# Minibinder design against YwqN

The target is the putative NAD(P)H-dependent FMN-containing oxidoreductase YwqN from Methanobacteriaceae.

Target sequence: MKTVVINGSPRKGGNCETLINELIAEIDGEVSNYFLEESNINFCKACLGCQKGDCVRDDDLNKAMDELQEADLLVFATPIYYGQMTAQAKTFVDRFYQISQNSDKSLEGTKVIVIATQANPTDAFQGYVDGLAGMPFGYMGMEVIGSVVAKGTTGKGDKEDLADAIAEIKKIGENL

Starting binder sequence: GPRRFSELSPEDRQRVRDLLDELRREKAANGRVSLSTLERVWAELVAIAGGNPFLEAELNFRMEQIFDN

Computed backbone of the complex, before any changes:
């Protein structure tokens, strides 16, 4: 199995990273892990230069998109900031344009696991997270096979604090 | 009602600061905040927002900044 991990949290050693590590411990095979906060990433400028090849902004997202086309699984992790994914997570999503604008490229059939974290203890953002299965992932031909929304997460990678989310992740991992 | 933190009354701004400081103190003491404290504090912040979704979003982000998500 080949897996690409996109970590959209700005927190090194935080709750997204902890849940990612619990999931990838269940996965056999090659894992490419992109902590976007420390990666060289550039936002899409809608320039259409990608119709002739890769994004003209040659960065770590070009590498991630190349790897993703060969991957069986995308692990997409983000905290919920202002009711949505982080800016860096959205930067990754917007770069899907280089796939959709090139008929030689495809993410069709790639599986996705979504991990969201939030200190907010309510279900107010569940609909946003569920909706990612359609846009962007379903639109790209990908299939979200599991999602975890870790609510009320106020520790820093505290496995007792994250116990319910970890249990959900292990259940998803058993079906890989 | 107020749409941003700066438009809150001085009393409500101070109450927001006190509530967020309570979360900071409990995190510092215990490494996390109990669910009951978190739920109570969030309910008070929602009440201060008075049904304005922009202010709720701002108060939620101010709360989120305390933690490691």
């Amino acid at each position: 199995m080949k897996t690409v991990v996109i970590n959209g949290s700005p927190r090194k050693g935080g709750n997204c990273e902890t849940l990612i590590n619990e999931l990838i411990a269940e996965i056999d095979g090659e894992v490419s892990n992109y902590f976007l906060e420390e990666s060289n990433i550039n936002f899409c400028k809608a320039c259409l230069g990608c119709q002739k090849g890769d994004c003209v902004r040659d960065d770590d997202l070009n590498k991630a998109m190349d790897e993703l086309q060969e991957a069986d699984l995308l692990v997409f992790a983000t905290p919920i900031y202002y009711g949505q994914m982080t800016a860096q997570a959205k930067t990754f999503v917007d770069r899907f344009y280089q796939i959709s604008q090139n008929s030689d490229k495809s993410l069709e059939g790639t599986k996705v696991i979504v991990i969201a974290t939030q200190a907010n203890p309510t279900d107010a953002f569940q609909g946003y997270v569920d909706g990612l299965a359609g846009m962007p992932f379903g639109y790209m031909g990908m299939e979200v096979i599991g999602s975890v929304v870790a609510k009320g997460t106020t520790g820093k990678g505290d496995k007792e604090d994250l116990a319910d989310a970890i249990a959900e992740i292990k259940k998803i991992g058993e079906n890989l | 009602g107020p749409r941003r933190f700066s438009e809150l009354s001085p009393e409500d701004r101070q109450r927001v600061r006190d509530l967020l400081d309570e979360l900071r103190r409990e995190k510092a003491a215990n490494g996390r905040v109990s669910l009951s404290t978190l739920e109570r504090v969030w309910a008070e912040l929602v009440a201060i927002a008075g049904g304005n979704p922009f202010l709720e979003a701002e108060l939620n982000f101010r709360m989120e900044q305390i933690f490691d998500n």

All structures and outcomes here are computed, and none has been confirmed by experiment.

## 1. V33->T + D68->H

The starting binder is the first reference. Its loop residue V33 rests against target T154 and hydrogen bonds to it through the backbone, while D68, in the C-terminal tail, makes backbone hydrogen bonds to target N15 and touches K156.

Calculations indicate that the pair strongly disfavors complex formation. T33 keeps the valine's contacts, but H68 leaves N15 and K156 for target R11. The disturbed tail is the likelier cause, though the changes are not tested separately.

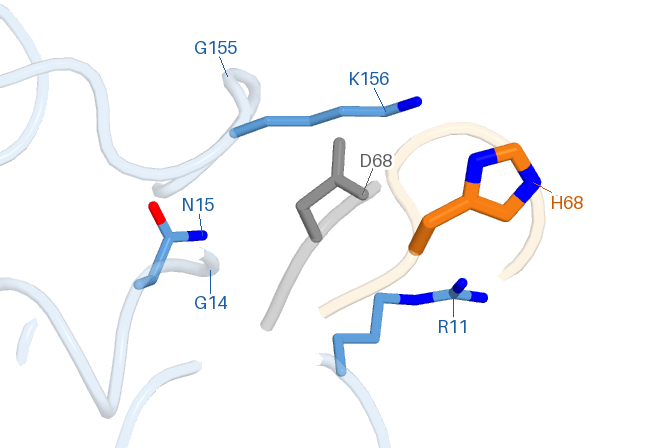
D68->H near target R11, N15 and K156, with the old side chain in gray, the new one in orange and target residues in blue. These views use one predicted model apiece and draw its polar contacts as dashes; the text follows the consensus of the predictions, so the two can differ.

## 2. A57->G + E58->N

Both binder residues lie in helix 3 and only graze target Y82.

According to the model, the changes leave binding about the same, and the reference stands. Neither new residue makes a lasting contact with the target, which suggests that these positions contribute little.

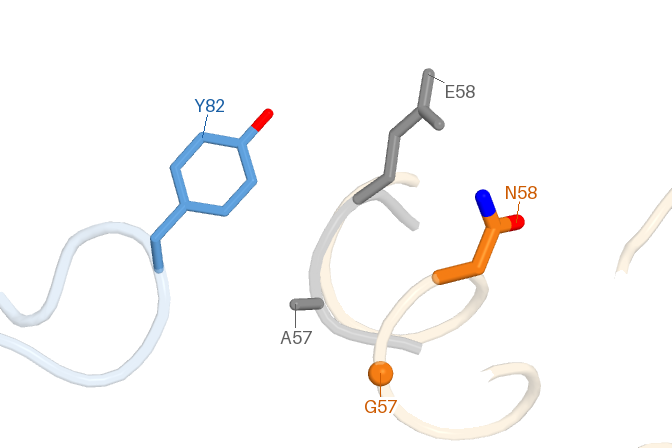
A57->G + E58->N beside target Y82.

## 3. N60->Y

Binder N60, in helix 3, hydrogen bonds to target N120 and lies against both N120 and F125.

With this change, the binder is predicted to attach far less firmly. No reliable binding mode emerges. The bulky tyrosine probably cannot fit where the compact amide makes its hydrogen bond.

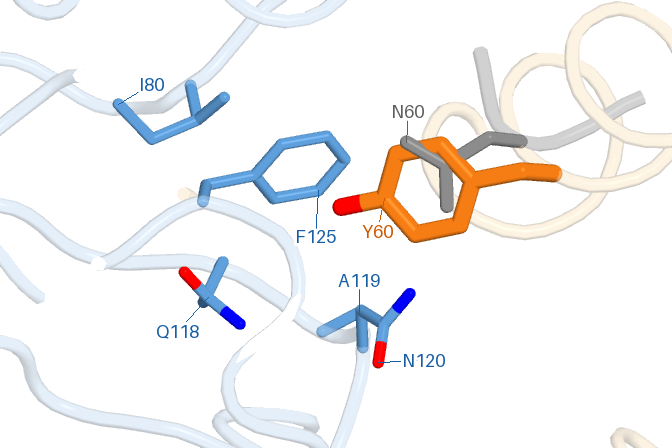
N60->Y with target N120 and F125.

## 4. E64->D + F67->A

Binder E64, in helix 3, touches target Y81, Q118 and A119 and hydrogen bonds to the A119 backbone. F67, in the tail, covers target A119 and T154 and makes a backbone hydrogen bond to R11.

Should these changes be adopted, the target is expected to be held much more weakly. D64 keeps its hydrogen bond but loses packing against Q118 and A119, and A67 reaches only T154. Binder D68 also loses its bonds to target N15. Shortening both side chains plausibly leaves this patch underfilled.

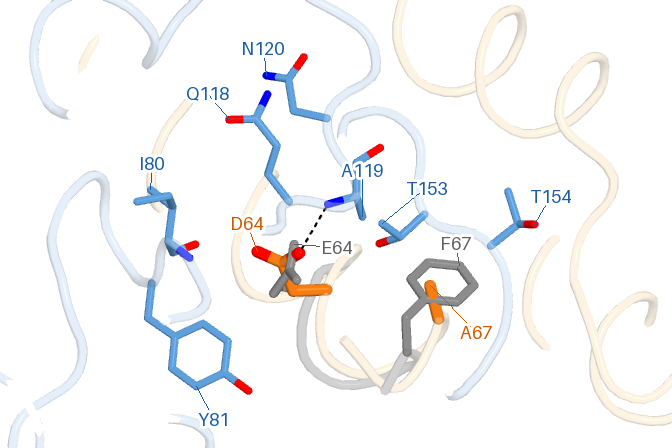
E64->D + F67->A with target Y81, Q118, A119 and T154.

## 5. R32->L + E64->R

Binder R32, in a loop, forms a salt bridge with target E160 and touches D161. E64 hydrogen bonds to the backbone of target A119.

The modelled result is a large loss of binding relative to the reference. The variant cannot be placed on the target with confidence. Arginine cannot accept a hydrogen bond from a backbone NH as glutamate can, which may matter at 64, but L32 could share the blame.

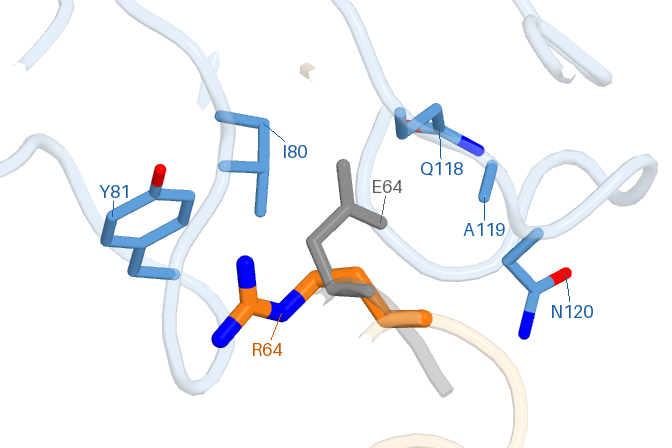
E64->R near target Q118, A119 and N120.

## 6. E58->W + N69->S

Binder E58 only brushes target Y82. N69, the last residue, hydrogen bonds to target N15, T117 and T153, and through its backbone to S9 and Y81.

Calculations indicate that this combination weighs heavily against complex formation. W58 finds no stable partner, and S69 keeps only faint contacts. Serine is probably too short to span the asparagine's network, and a new salt bridge from binder D68 to target R11 does not make up the loss.

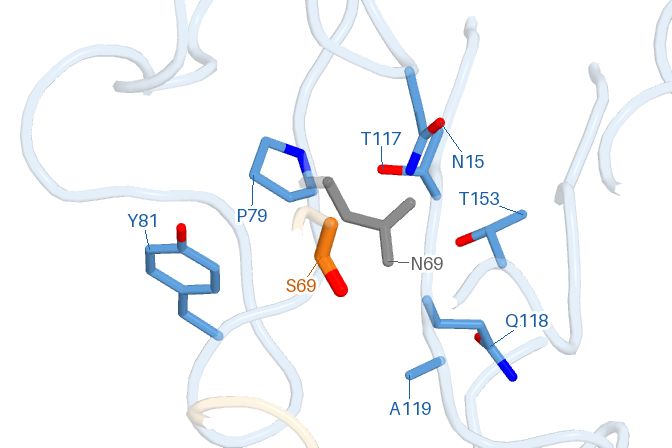
N69->S among target N15, Y81, T117 and T153.

## 7. M63->P

Binder M63 sits in helix 3, against target N120.

According to the model, this change sharply decreases binding. The prediction settles on no dependable complex. Proline lacks the backbone NH that a helix needs, so it likely distorts the segment carrying binder N60 and E64.

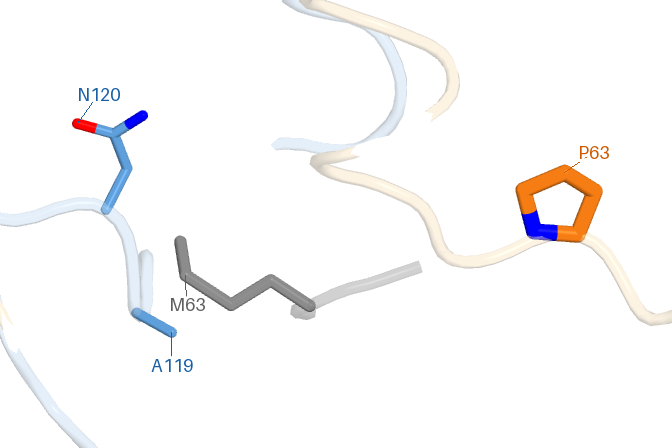
M63->P, laid onto the reference's pose, near target A119 and N120.

## 8. R32->S + F61->I

Binder R32 pairs with target E160 and touches D161. F61, in helix 3, lies against target Y81 and Y82.

Carrying both changes, the binder is predicted to attach more firmly, and this variant becomes the reference. S32 gives up the salt bridge and nestles against target T154 and D161, while I61 touches only Y82. Binder E64 gains a hydrogen bond to the target N120 backbone, and D68 a backbone bond to target R11. The smaller side chains may let the binder seat better, but neither change can be credited alone.

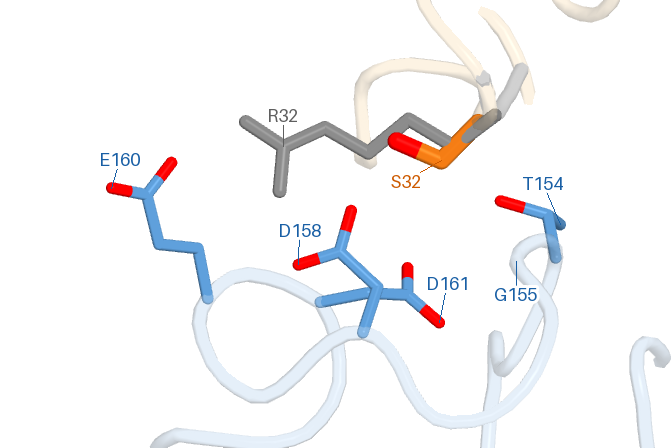
R32->S with target T154, E160 and D161.

## 9. L35->I + W42->F

Both binder residues are in helix 2. L35 skims target P121, and W42 presses against N120 and P121.

With this pair in place, the target is expected to be held far more weakly. I35 still only skims P121, while F42 keeps the tryptophan's partners and adds T122. The contacts do not explain so large a loss. The smaller ring or the branched isoleucine might alter the packing of the helix.

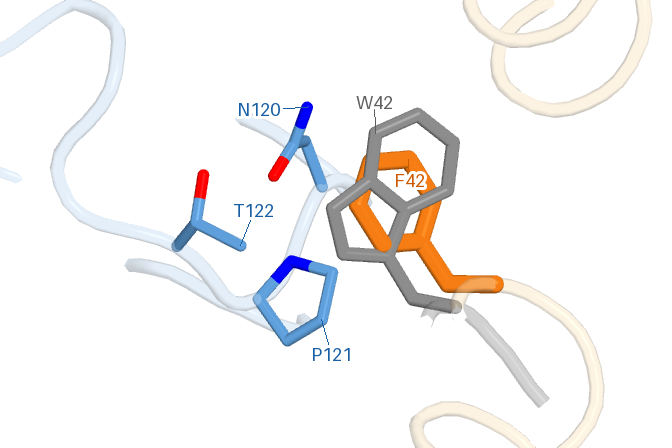
W42->F with target N120, P121 and T122.

## 10. S32->Q

In the reference, binder S32 sits against target T154 and D161.

The computed result is a loss of binding relative to the reference. Q32 makes only glancing contact with target T154, G155, D158 and D161. A longer, flexible side chain seems to fit here less well than serine.

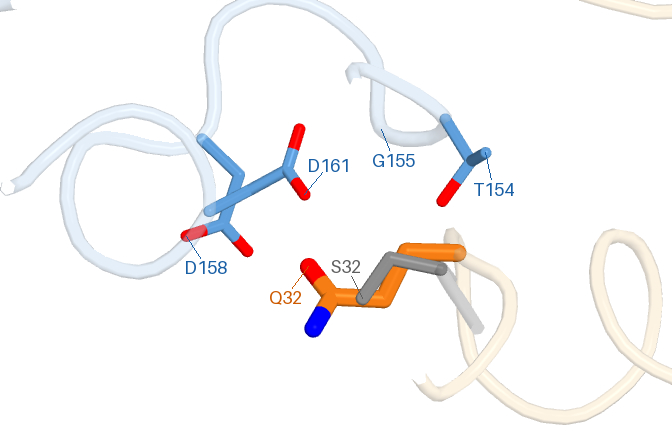
S32->Q near target T154, G155, D158 and D161.

## 11. F67->H

Binder F67 lays its ring over target A119 and T154.

Calculations indicate that this change strongly disfavors complex formation. No trustworthy arrangement of the two proteins is found. Histidine is smaller and more polar, so it probably makes a poor cover for the methyl groups of these target residues.

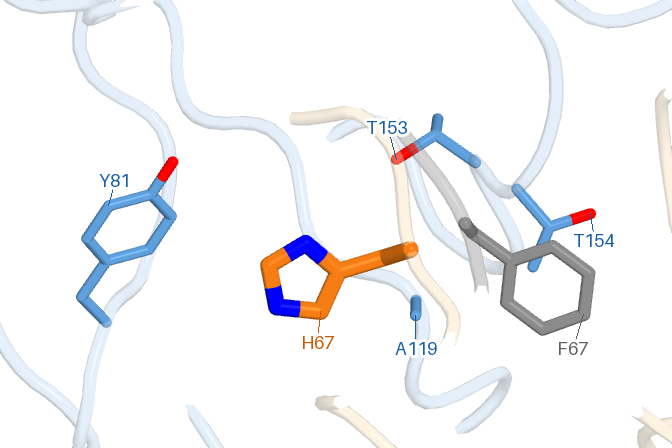
F67->H with target A119 and T154.

## 12. E64->G + D68->E

Binder E64 hydrogen bonds to the backbone of target A119 and N120. D68 touches target R11 and K156 and makes a backbone hydrogen bond to R11.

According to the model, the pair greatly decreases binding. The variant's position on the target is uncertain. Glycine removes the carboxylate at 64 and may loosen helix 3, although the longer acid at 68 could also contribute.

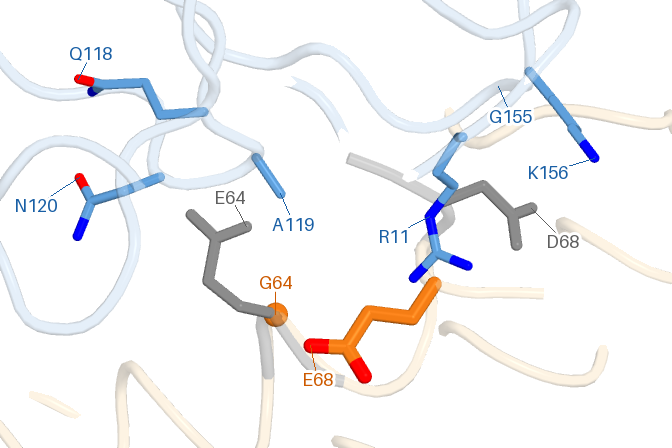
E64->G + D68->E, laid onto the reference's pose, with target R11, A119, N120 and K156.

## 13. N69->D

Binder N69 hydrogen bonds to target N15, T117 and T153, including the T153 backbone. Its own backbone bonds to target R11 and Y81.

With this change, the binder is predicted to attach much less firmly. D69 retains several hydrogen bonds, but loses those to R11 and the T153 backbone, along with packing against T117 and Q118. Aspartate has nearly the same shape, so the likely problems are the missing amide donor and an extra charge in an enclosed site.

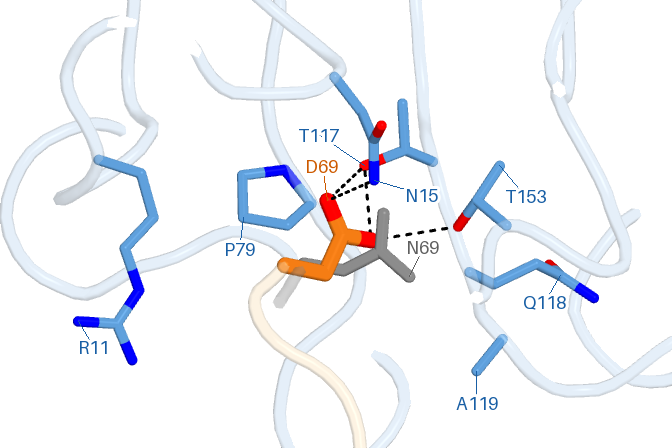
N69->D among target R11, N15, T117 and T153.

## 14. D68->Q

Binder D68 lies against two positively charged target residues, R11 and K156.

Should the change be adopted, the target is expected to be held more weakly. Q68 keeps the backbone bond and packing with R11 but loses K156, and binder E64 lets go of target A119. A short, negative side chain probably suits this basic spot better than a longer, neutral one.

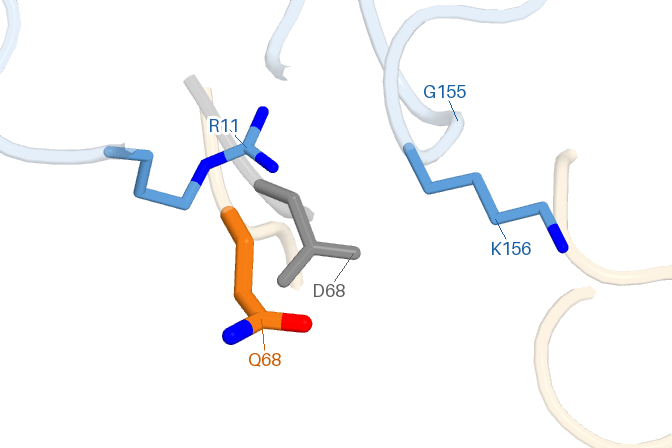
D68->Q with target R11 and K156.

## 15. D68->W

Here the same binder aspartate, touching target R11 and K156, gives way to a large aromatic residue.

The modelled result is a large loss of binding against the reference. W68 turns toward target Y81 and Y82 and abandons both basic residues, while binder N69 loses its hydrogen bond to target N15. The new aromatic contacts appear to come at the cost of the tail's polar ones.

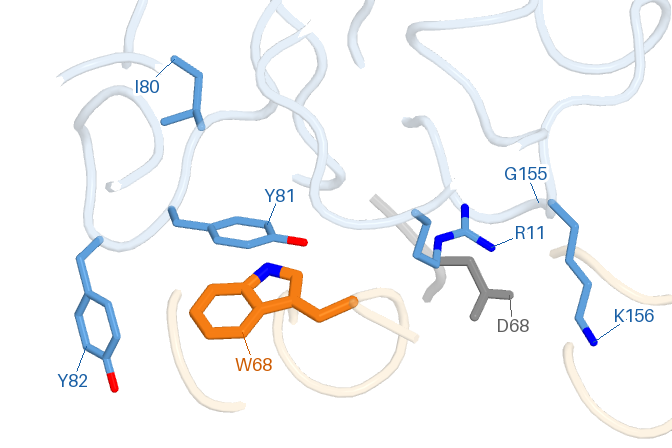
D68->W with target R11, Y81, Y82 and K156.

## 16. W42->I + N69->Q

Binder W42 covers target N120 and P121, and N69 bonds to target N15, T117 and T153.

Calculations indicate that these changes make complex formation far less favorable. They yield no credible bound structure. Isoleucine offers much less surface than tryptophan, and glutamine may overreach the asparagine's partners. Either could account for the result.

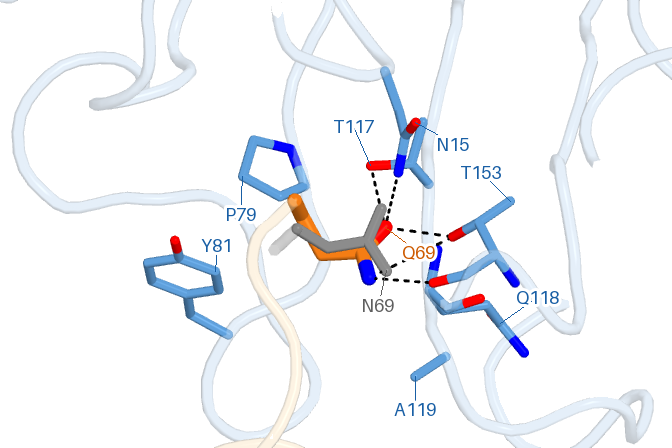
N69->Q near target N15, T117 and T153.

## 17. L35->R

Binder L35, in helix 2, makes only slight contact with target P121.

According to the model, this change increases binding, and the variant becomes the reference. R35 hydrogen bonds to the backbone of target K151 and lies against G152. Arginine's reach and donor groups probably turn an underused position into an anchor, even though binder S32 loses touch with target T154.

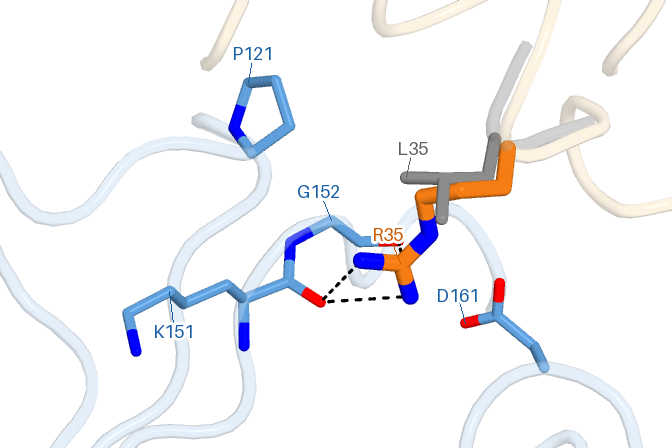
L35->R with target P121, K151 and G152.

## 18. S32->E + F67->Y

Binder S32 now touches only target D161, while F67 covers target A119 and T154.

Carrying this pair, the binder is predicted to attach far less firmly. The model offers no convincing placement. Glutamate may be repelled by target D158 and D161, and the tyrosine hydroxyl may crowd the ring's site, but the two effects cannot be separated.

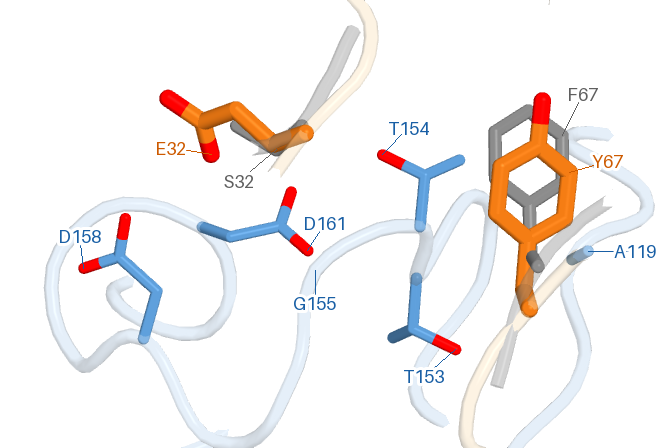
S32->E + F67->Y near target A119, T154, D158 and D161.

## The final design

The best design is the reference from trial 17, which carries R32->S + L35->R + F61->I. It is predicted to bind better than the starting binder, with a confidently modelled interface.

Final binder sequence: GPRRFSELSPEDRQRVRDLLDELRREKAANGSVSRSTLERVWAELVAIAGGNPFLEAELNIRMEQIFDN

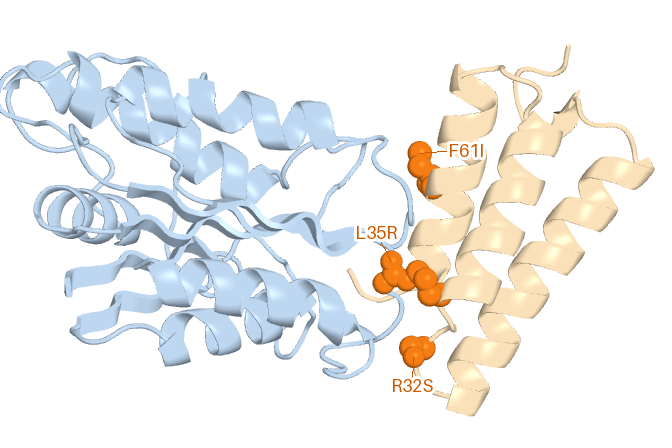
The final complex, with the target in pale blue, the binder in pale orange and the side chains that differ from the start as orange spheres.

## What the target wants

The predictions favor a closely fitted binder tail: a nonpolar phenylalanine at 67 over target A119 and T154, a short acid at 68 beside target R11 and K156, and asparagine at 69 bonding to target N15, T117 and T153.

Around target A119, N120 and P121, they favor an unbroken helix 3 with a compact amide at binder position 60. They also support keeping E64 for its bonds to the target backbone and W42 for its broad surface, although those two are only changed alongside other residues. Binder V33 and L38 supply further packing against target T154.

The predicted gains come at the edges, from a long hydrogen bond donor at binder position 35 that reaches the target K151 backbone, and from serine at 32 together with isoleucine at 61. Binder positions 57 and 58 appear to matter little.

The predictions argue against proline at 63, a bulky ring at 60 or 68, a polar ring at 67, glutamine at 32 or 68, and even a similarly shaped acid in place of N69.